# Fitting a nanobody to a DUF4440 domain

How does a binder grip a surface with few polar side chains to pair with? The site considered here, on a DUF4440 domain-containing protein from Methylophilaceae, is built largely from glycines, alanines and aromatic rings. Any partner must cover nonpolar surface while accommodating exposed backbone.

Target sequence: MTNSDFNAVATQLNQAWDAAFNVKDHAQVVSFYDDEATVLPAGAGQVNGKDALLTFWQGAIASGIVDHKLELIHAEADGNLAFQRGHWSAAVVNAEGQRQSFSGNVHLLYRKQADGNWKLLSHIWN

Starting nanobody: QVQLQESGGGLVQAGGSLRLSCAASGGTLSNYPIGWFRQAPGKEREFVAASSWSGSSTYYADSVRGRFTISRDNAKNTVYLEMNSLKPEDTAVYYCAAGAQLLGDPRLLANYNFWGQGTQVTVSS

Here is the predicted structure of the unmutated complex.
Amino acid sequence: MTNSDFNAVATQLNQAWDAAFNVKDHAQVVSFYDDEATVLPAGAGQVNGKDALLTFWQGAIASGIVDHKLELIHAEADGNLAFQRGHWSAAVVNAEGQRQSFSGNVHLLYRKQADGNWKLLSHIWN
Amino acid sequence: QVQLQESGGGLVQAGGSLRLSCAASGGTLSNYPIGWFRQAPGKEREFVAASSWSGSSTYYADSVRGRFTISRDNAKNTVYLEMNSLKPEDTAVYYCAAGAQLLGDPRLLANYNFWGQGTQVTVSS
């Protein structure tokens, strides 16, 4: 797969991930992850495996994070592995109705599944 | 939405100790960074202490470092503020607050979305 081909795939994966998060469907969010996935949150310990990922993403939604967006900068695939570098952004609305925005850099590693779909194996941001 | 209730306040002589509790309902406290803030009469609410959602990082205002300790008990869905060597200047209403997992600077009250009703601490000389 050429580099330009995976940029389109990563863009579609970003849109699907964002849509699931933004409708507050944490189970759908976790469905994008490989069974052996690790999430590496900024300022916290790592989250390993699907059961922990369910708890983590449910917590992120429950804590009030909204308007999540992944923006692709660059993506490449080689064989059954691929990566993206990108930016993420999100917001929180506090109890007084004030909106606060957050953003940072994100790196996503994917593994190709037996059915040909790509799943997240590693997800880190700052 | 998570709802927070502080307890453990009261009257104590200078040099004494209190432990404040912040109990949650409608949510699980391990999903949230938690901060303690205080407000004396006529003053702005100010940062006291905070704990990241995992508990791996803790933060203290300089005025309380070494005297106060924040801790978590996930089995009881509760966060504590242990206050030792209390001074009259510690007299205030103490609030616990919960933020989002992507919390920015933990010392800024604007980064916290859910607040308790407060508990009064009075330190007499």
């Amino acid at each position: 797969m050429t580099n330009s081909d995976f940029n389109a795939v990563a863009t579609q994966l970003n849109q699907a991930w964002d849509a699931a998060f933004n409708v507050k469907d944490h189970a759908q969010v976790v469905s994008f992850y490989d069974d052996e996935a690790t999430v590496l949150p900024a300022g916290a310990g790592q989250v390993n495996g699907k059961d922990a990922l369910l708890t983590f993403w449910q917590g992120a939604i429950a804590s009030g994070i909204v308007d999540h967006k992944l923006e692709l900068i660059h993506a490449e695939a080689d064989g059954n592995l691929a990566f993206q570098r990108g930016h993420w952004s999100a917001a929180v609305v506090n109890a007084e109705g004030q909106r606060q925005s957050f953003s940072g850099n994100v790196h996503l590693l994917y593994r190709k599944q037996a059915d040909g779909n790509w799943k997240l194996l590693s997800h880190i941001w700052n | 939405q998570v709802q927070l209730q502080e307890s453990g306040g009261g009257l104590v002589q200078a040099g004494g100790s209190l432990r404040l509790s912040c109990a949650a309902s409608g949510g699980t406290l391990s999903n949230y960074p938690i901060g303690w803030f205080r407000q004396a009469p006529g003053k702005e609410r100010e940062f006291v202490a905070a704990s990241s959602w995992s508990g791996s990082s803790t933060y203290y205002a300089d005025s309380v470092r070494g005297r106060f300790t924040i801790s978590r008990d996930n089995a009881k869905n509760t966060v504590y503020l242990e206050m030792n060597s209390l001074k009259p200047e510690d007299t205030a209403v103490y609030y616990c607050a919960a933020g989002a997992q992507l919390l920015g600077d933990p010392r800024l009250l604007a980064n916290y979305n859910f607040w308790g009703q407060g508990t009064q601490v009075t330190v007499s000389s």

Every structure and binding effect described here is a computational prediction, not a measurement. Numbering runs sequentially along each chain, without an antibody scheme, and edited residues always belong to the binder.

The site includes the target's Pro41–Gly45 loop, a helical face from Phe56 to Ser63, the adjoining Ile65, and strands bearing Trp88, Val92, Gln100, Phe102 and Trp125. The binder meets it mainly through its three variable loops, CDR1, CDR2 and CDR3.

## Step 1. Positions 57, 101 and 102

Ser57 to Arg changes a CDR2 residue that grazes target Gly43. In CDR3, Gln101 to Leu replaces a contact with the target helix, and Leu102 to Ser replaces one with target Ile65, Trp88 and Trp125. Introduced into the starting design, these edits produce a predicted loss in binding. The variant has no reliable placement, so contacts cannot explain the loss.

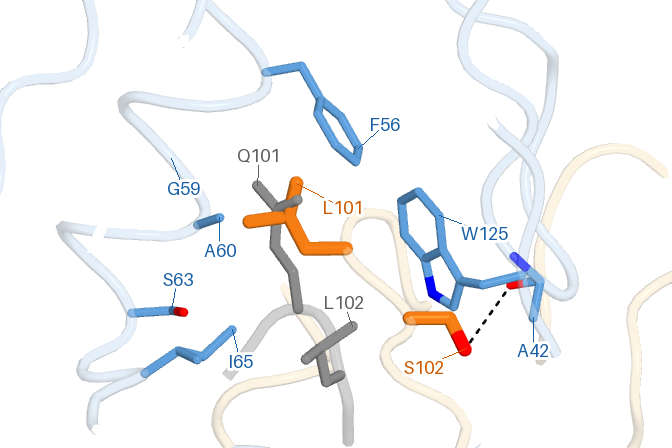
Gln101 to Leu and Leu102 to Ser near target Phe56, Ile65 and Trp125, with old side chains gray, new ones orange and target residues blue. These views use one predicted model apiece and draw its polar contacts as dashes; some don't hold up in repeat predictions, and the text doesn't count them.

## Step 2. Positions 112 and 114

Tyr112 to Trp and Phe114 to Tyr alter CDR3, where the tyrosine has no steady partner and the phenylalanine brushes target Ser63. For the binder carrying them, the predicted association is disfavored relative to the starting design. Its orientation is uncertain, and no contact accounts for the result.

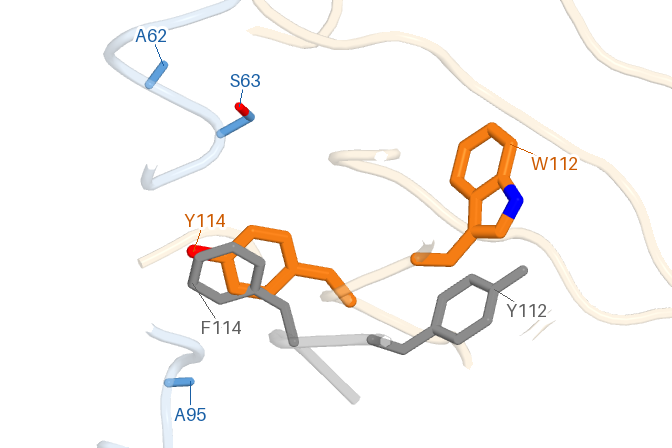
Phe114 to Tyr and Tyr112 to Trp, with target Ala62, Ser63 and Ala95.

## Step 3. Positions 32, 56 and 103

Tyr32 to Asn removes a CDR1 ring resting on target Ser63. Ser56 to Ala and Leu103 to His change residues that skim target Ala44 and Phe102, respectively. In the modelled complex, this variant is predicted to bind less favorably than the starting design. It is not placed convincingly, and the three effects cannot be separated.

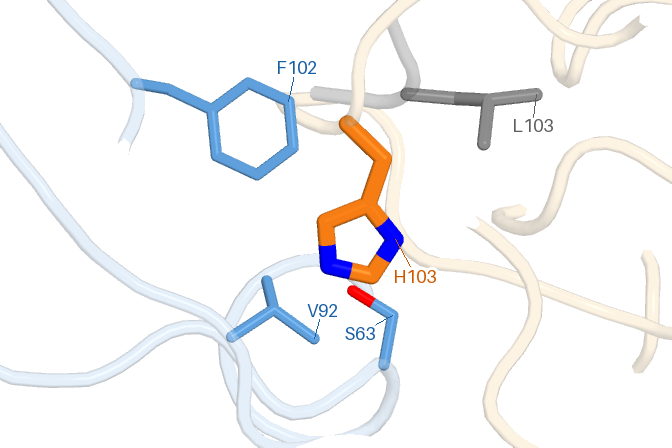
Leu103 to His, overlaid on the earlier pose, with target Ser63, Val92 and Phe102.

## Step 4. Positions 54, 56 and 111

Ser54 to Tyr and Ser56 to Pro replace CDR2 serines lying lightly against the target loop at Ala44, while Asn111 to Ala trims a residue near target Gln100. Set against the starting design, the variant is predicted to bind more weakly. No dependable pose emerges, though a bulky ring and a rigid proline could both disturb CDR2.

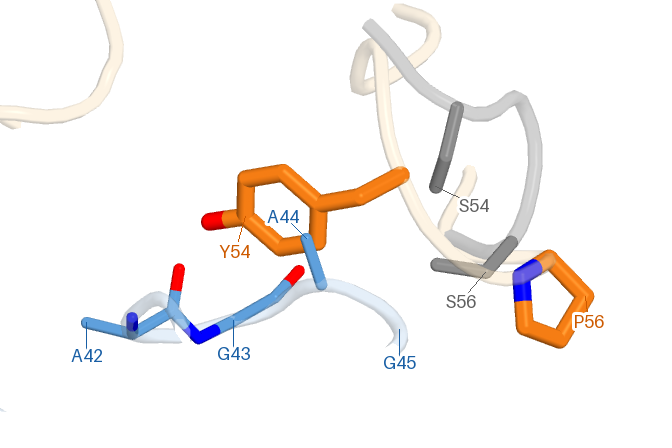
Ser54 to Tyr and Ser56 to Pro, overlaid on the earlier pose, beside target Ala42 through Gly45.

## Step 5. Positions 31, 32 and 110

Asn31 to Leu and Tyr32 to Trp change the CDR1 contacts with target Gly59 and Ser63, and Ala110 to Tyr enlarges a residue grazing target Gln100. It would seem that these edits leave predicted affinity lower. The binding geometry is unresolved, but added hydrophobic bulk is evidently not sufficient here.

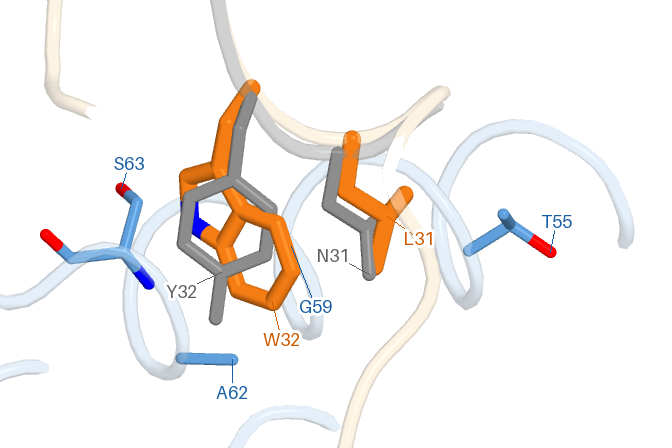
Tyr32 to Trp and Asn31 to Leu, overlaid on the earlier pose, with target Gly59, Ala62 and Ser63.

## Step 6. Positions 113 and 114

Asn113 to Gln lengthens a CDR3 side chain touching target Val92, and Phe114 to Met replaces the ring near target Ser63. Introduced into the starting design, the pair produces essentially no net change in predicted binding. With no trustworthy pose, this says little about either position, and neither edit is kept.

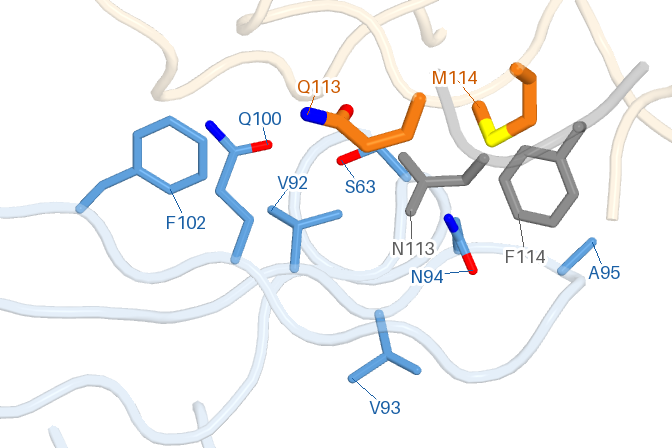
Asn113 to Gln and Phe114 to Met, with target Ser63, Val92 and Asn94.

## Step 7. Positions 54 and 104

Ser54 to Met and Gly104 to Met put long side chains where the binder only brushes target Ala44 and Gly45, and target Phe102, respectively. For this binder, the computed association is disfavored relative to the starting design. Its placement is again uncertain; crowding or the loss of a flexible glycine may contribute.

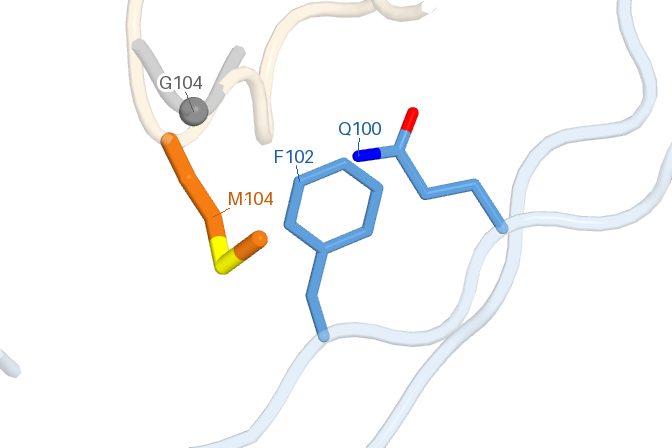
Gly104 to Met, overlaid on the earlier pose, with target Gln100 and Phe102.

## Step 8. Positions 57, 102 and 113

Ser57 to Arg and Leu102 to Ser return, now with Asn113 to Ala. The old residues graze target Gly43, lie against target Ile65, Trp88 and Trp125, and touch target Val92, respectively. In the modelled complex, the variant is predicted to bind far more favorably than the starting design, and it becomes the best design so far.

Arg57 lies along target Ala44 and Gly45, and Ala113 meets target Asn94. The backbone of Ser102 hydrogen-bonds to target Trp125, while binder Leu103 now covers target Ile65, Trp88 and Phe102. A plausible reading is that CDR3 reseats, handing the hydrophobic role to the neighboring leucine. Step 1 shares two of these edits, so their value appears to depend on having Ala113, keeping Gln101, or both.

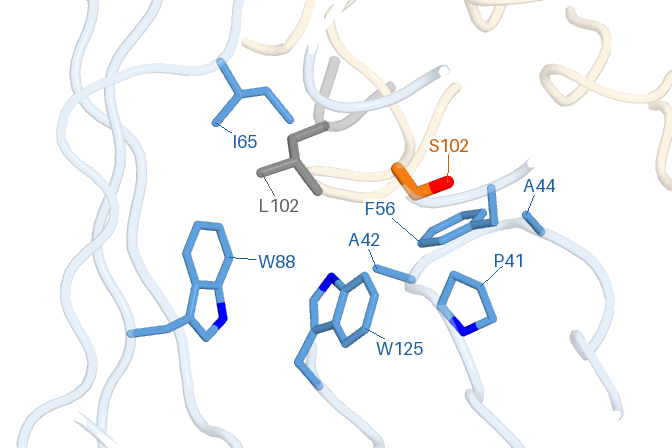
Leu102 to Ser, with target Phe56, Ile65, Trp88 and Trp125.

## Step 9. Positions 52, 101 and 102

Ser52 to Asp changes a CDR2 contact with target Ala44. Gln101 to Leu alters the residue against target Phe56 and Ala60, and Ser102 to Phe the one bonded to target Trp125. Compared with the best design so far, the variant is predicted to bind much more weakly.

Asp52 hydrogen-bonds to the backbone of target Gly45, and the new phenylalanine reaches in among target Phe21, Trp57, Ile65, His68, Trp88 and Trp125. Yet the binder's backbone bonds to target Ser63 and Trp125 vanish, and Leu103 leaves target Ile65. The ring may gain its contacts at the expense of the loop's fit.

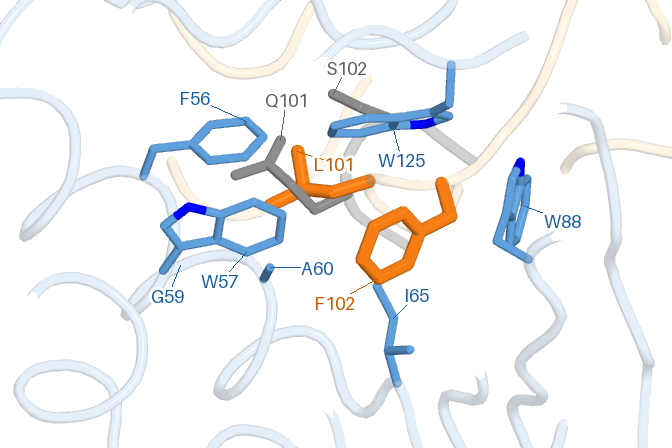
Ser102 to Phe and Gln101 to Leu, with target Phe56, Trp57, Ile65, Trp88 and Trp125.

## Step 10. Positions 53 and 102

Trp53 to Glu removes a CDR2 ring lying on target Thr55 and Phe56, while Ser102 to Met lengthens the residue bonded to target Trp125. Together they appear to leave predicted affinity much lower.

Met102 keeps the backbone bond and contacts target Trp57, Ile65 and Trp125. Glu53, however, only skims target Ala44 and Phe56, and binder Ser52 and Arg57 lose contacts with the target loop. A carboxylate is probably a poor cover for this nonpolar surface, although the methionine may share responsibility.

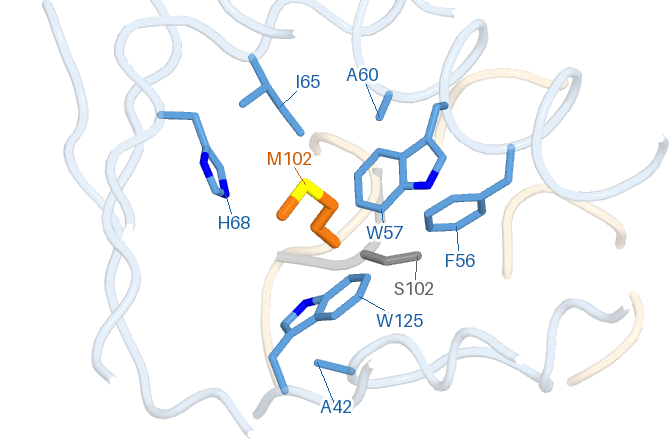
Ser102 to Met, with target Trp57, Ile65 and Trp125.

## Step 11. Positions 32 and 53

Tyr32 to Pro removes a side chain that touches target Ser63 and hydrogen-bonds to the backbone of target Ala62. Trp53 to Tyr shrinks the ring on target Thr55 and Phe56. Introduced into the best design so far, they produce a large predicted loss in binding. No credible pose remains; proline may distort CDR1, but this pair cannot establish that.

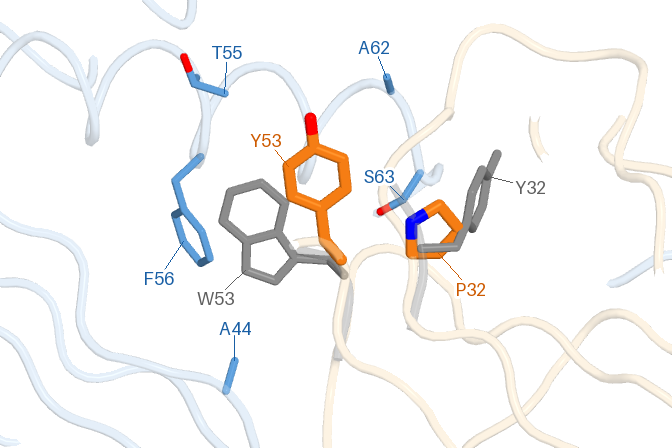
Trp53 to Tyr and Tyr32 to Pro, overlaid on the earlier pose, with target Phe56, Ala62 and Ser63.

## Step 12. Positions 57 and 103

Arg57 to Lys changes the contact with target Ala44 and Gly45, and Leu103 to Arg the one with target Ile65, Trp88 and Phe102. The predicted association is strongly disfavored relative to the best design so far. The variant cannot be placed reliably. Burying a charge in a hydrophobic patch is a likely cost, though the lysine may also matter.

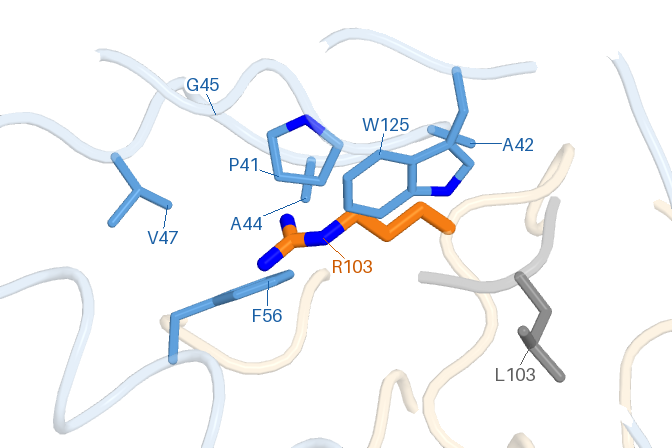
Leu103 to Arg, overlaid on the earlier pose, with target Pro41, Ala42, Phe56 and Trp125.

## Step 13. Positions 53 and 56

Trp53 to Tyr again replaces the ring on target Thr55 and Phe56, this time with Ser56 to Asp, at a residue grazing target Gly45. In the modelled complex, the variant is predicted to bind more favorably than the best design so far, and both edits are carried forward.

Tyr53 bridges target Ala44 and Phe56, and Asp56 hydrogen-bonds to the backbone of target Gly45, whose amide NH is a natural partner for a carboxylate. Binder Gln101 adds a bond to the backbone of target Ala60, and the backbone of Tyr112 bonds to target Gln100. Since tyrosine is accommodated here, proline becomes the likelier cause of the loss in step 11.

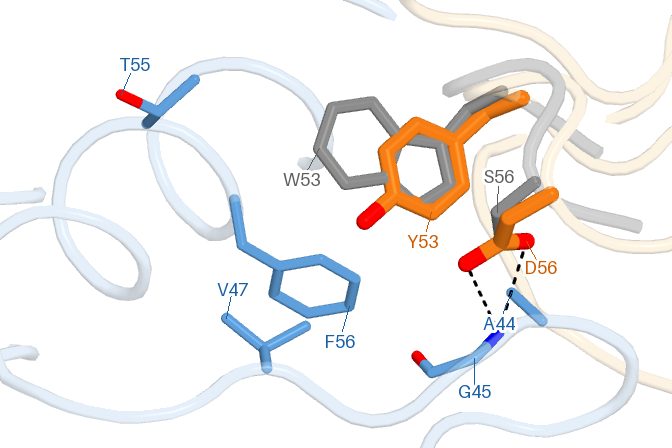
Trp53 to Tyr and Ser56 to Asp, with target Ala44, Gly45 and Phe56.

## Step 14. Positions 28 and 101

Thr28 to Ser changes a CDR1 residue without a steady partner, and Gln101 to Leu the one spanning target Phe56, Gly59 and Ala60. The variant and the best design so far are predicted to bind about equally, and the edits are not kept.

Ser28 stays free. Leu101 preserves the packing and the backbone bond to target Ser63 but cannot make the side-chain bond to target Ala60, which suggests that bond is dispensable. Leucine alone is therefore an unlikely explanation for steps 1 and 9.

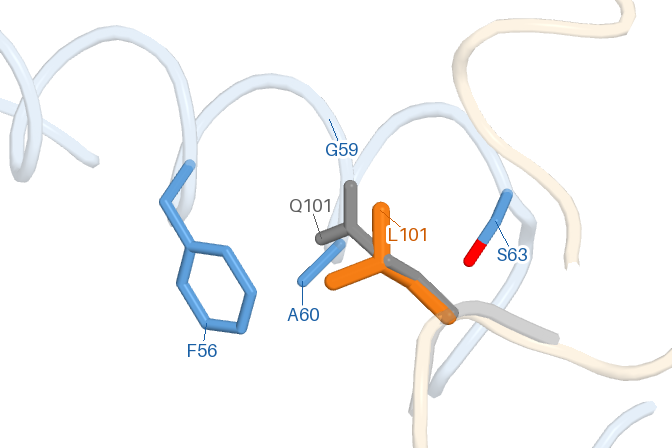
Gln101 to Leu, with target Phe56, Gly59, Ala60 and Ser63.

## Step 15. Positions 32 and 110

Tyr32 to His alters the ring on target Ser63, and Ala110 to Glu a residue brushing target Gln100 and Phe102. It would seem that the pair leaves predicted affinity higher, and this variant becomes the best design so far.

His32 maintains the contact with target Ser63, while Glu110 hydrogen-bonds to target Gln100 through its backbone. The gain may reflect better seating of CDR3, as no salt bridge appears, but neither edit is isolated.

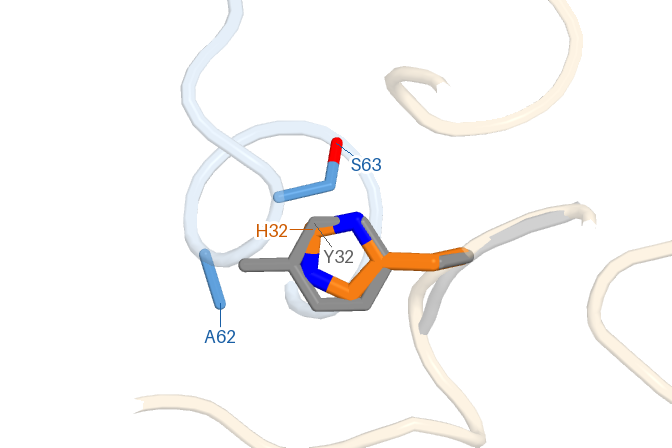
Tyr32 to His, with target Ala62 and Ser63.

## Step 16. Positions 31 and 114

Asn31 to Ser shortens the contact with target Gly59, and Phe114 to Leu removes a ring now resting on target Val92 and Asn94. Introduced into the best design so far, they produce a predicted loss in binding.

Ser31 touches target Gly59 and Ser63, and Leu114 shifts to target Asn94 and Ala95. Binder Ser102 loses contact with target Phe56, and Tyr112 its bond to target Gln100, suggesting that CDR3 has slipped.

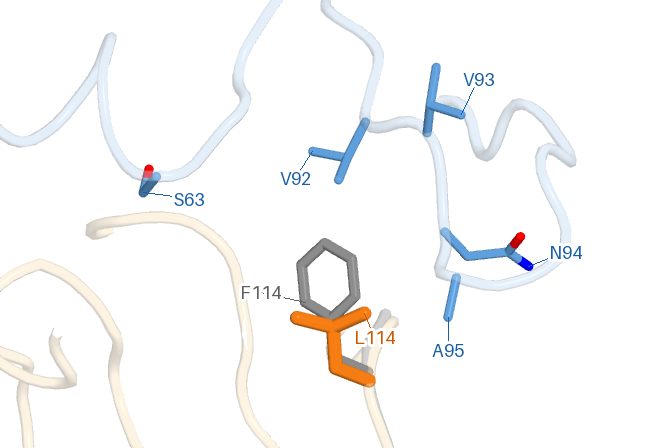
Phe114 to Leu, with target Val92, Asn94 and Ala95.

## Step 17. Positions 102, 103 and 114

Ser102 to Lys changes the residue against target Phe56 and Trp125, Leu103 to Pro the one covering target Ile65, Trp88 and Phe102, and Phe114 to Leu the ring on target Val92 and Asn94. The computed association is strongly disfavored relative to the best design so far. No settled pose is found, perhaps because a charge and a backbone constraint enter the center of the interface together.

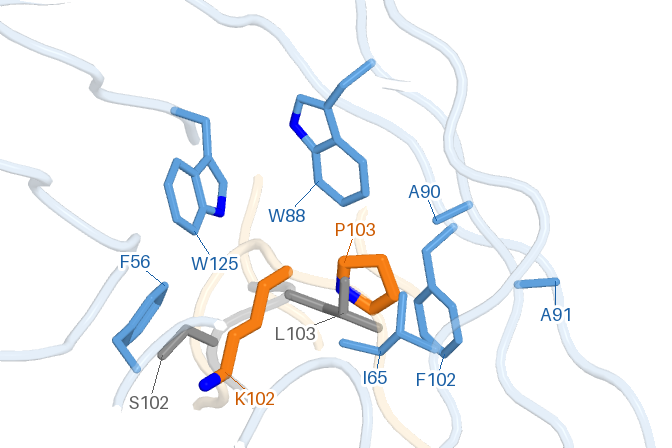
Leu103 to Pro and Ser102 to Lys, overlaid on the earlier pose, with target Ile65, Trp88, Phe102 and Trp125.

## Step 18. Positions 106 and 112

Pro106 to Tyr replaces a CDR3 residue touching target Gly43, and Tyr112 to His one whose backbone bonds to target Gln100. In the modelled complex, the variant is predicted to bind far less favorably than the best design so far.

His112 retains the bond, whereas Tyr106 has no steady partner. This modest change hardly explains so large a loss; either original residue may help shape the loop.

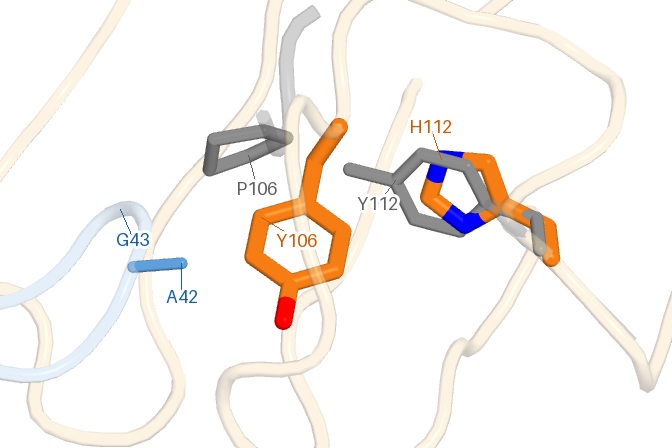
Tyr112 to His and Pro106 to Tyr, with target Ala42 and Gly43.

## What the target asks of a binder

The best design overall comes from step 15. It carries His32, Tyr53, Asp56, Arg57, Ser102, Glu110 and Ala113, has a confidently modelled interface, and is predicted to bind far better than the start.

Final nanobody: QVQLQESGGGLVQAGGSLRLSCAASGGTLSNHPIGWFRQAPGKEREFVAASSYSGDRTYYADSVRGRFTISRDNAKNTVYLEMNSLKPEDTAVYYCAAGAQSLGDPRLLENYAFWGQGTQVTVSS

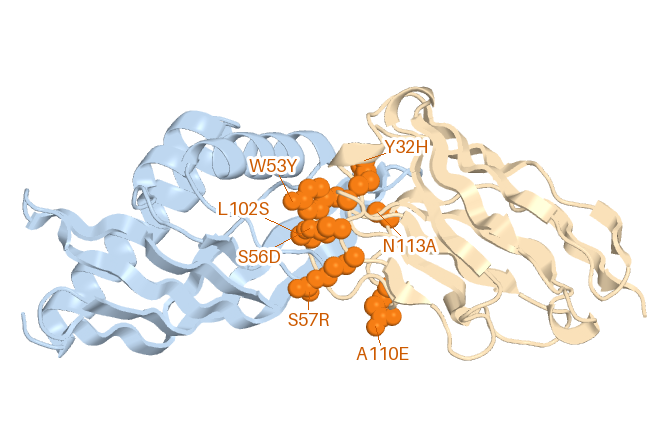
The whole final complex, with the target pale blue, the binder pale orange and side chains that differ from the start as orange spheres.

The predictions favor compact nonpolar contacts surrounded by hydrogen bonds that involve backbone. In CDR3, they favor a small residue at 102, bonded to target Trp125, beside a leucine at 103 covering target Ile65, Trp88 and Phe102. Position 101 lies on the target helix and accepts glutamine or leucine. Pro106 meets target Gly43, the backbones of Glu110 and Tyr112 engage target Gln100, and a small Ala113 sits with an aromatic Phe114 at target Val92.

In CDR2, the favored arrangement is a tyrosine at 53 against target Phe56, with Asp56, Arg57 and Tyr59 bonding to the backbone of target Gly45, Ala44 and Gly43, respectively. In CDR1, Asn31 and a modest ring at 32 rest on the helix.

The predictions disfavor variants with long or bulky side chains at 102, charge at 53 or 103, proline at 32 or 103, or joint replacement of Pro106 and Tyr112. Because every edit arrives in company, these preferences are best supported as combinations.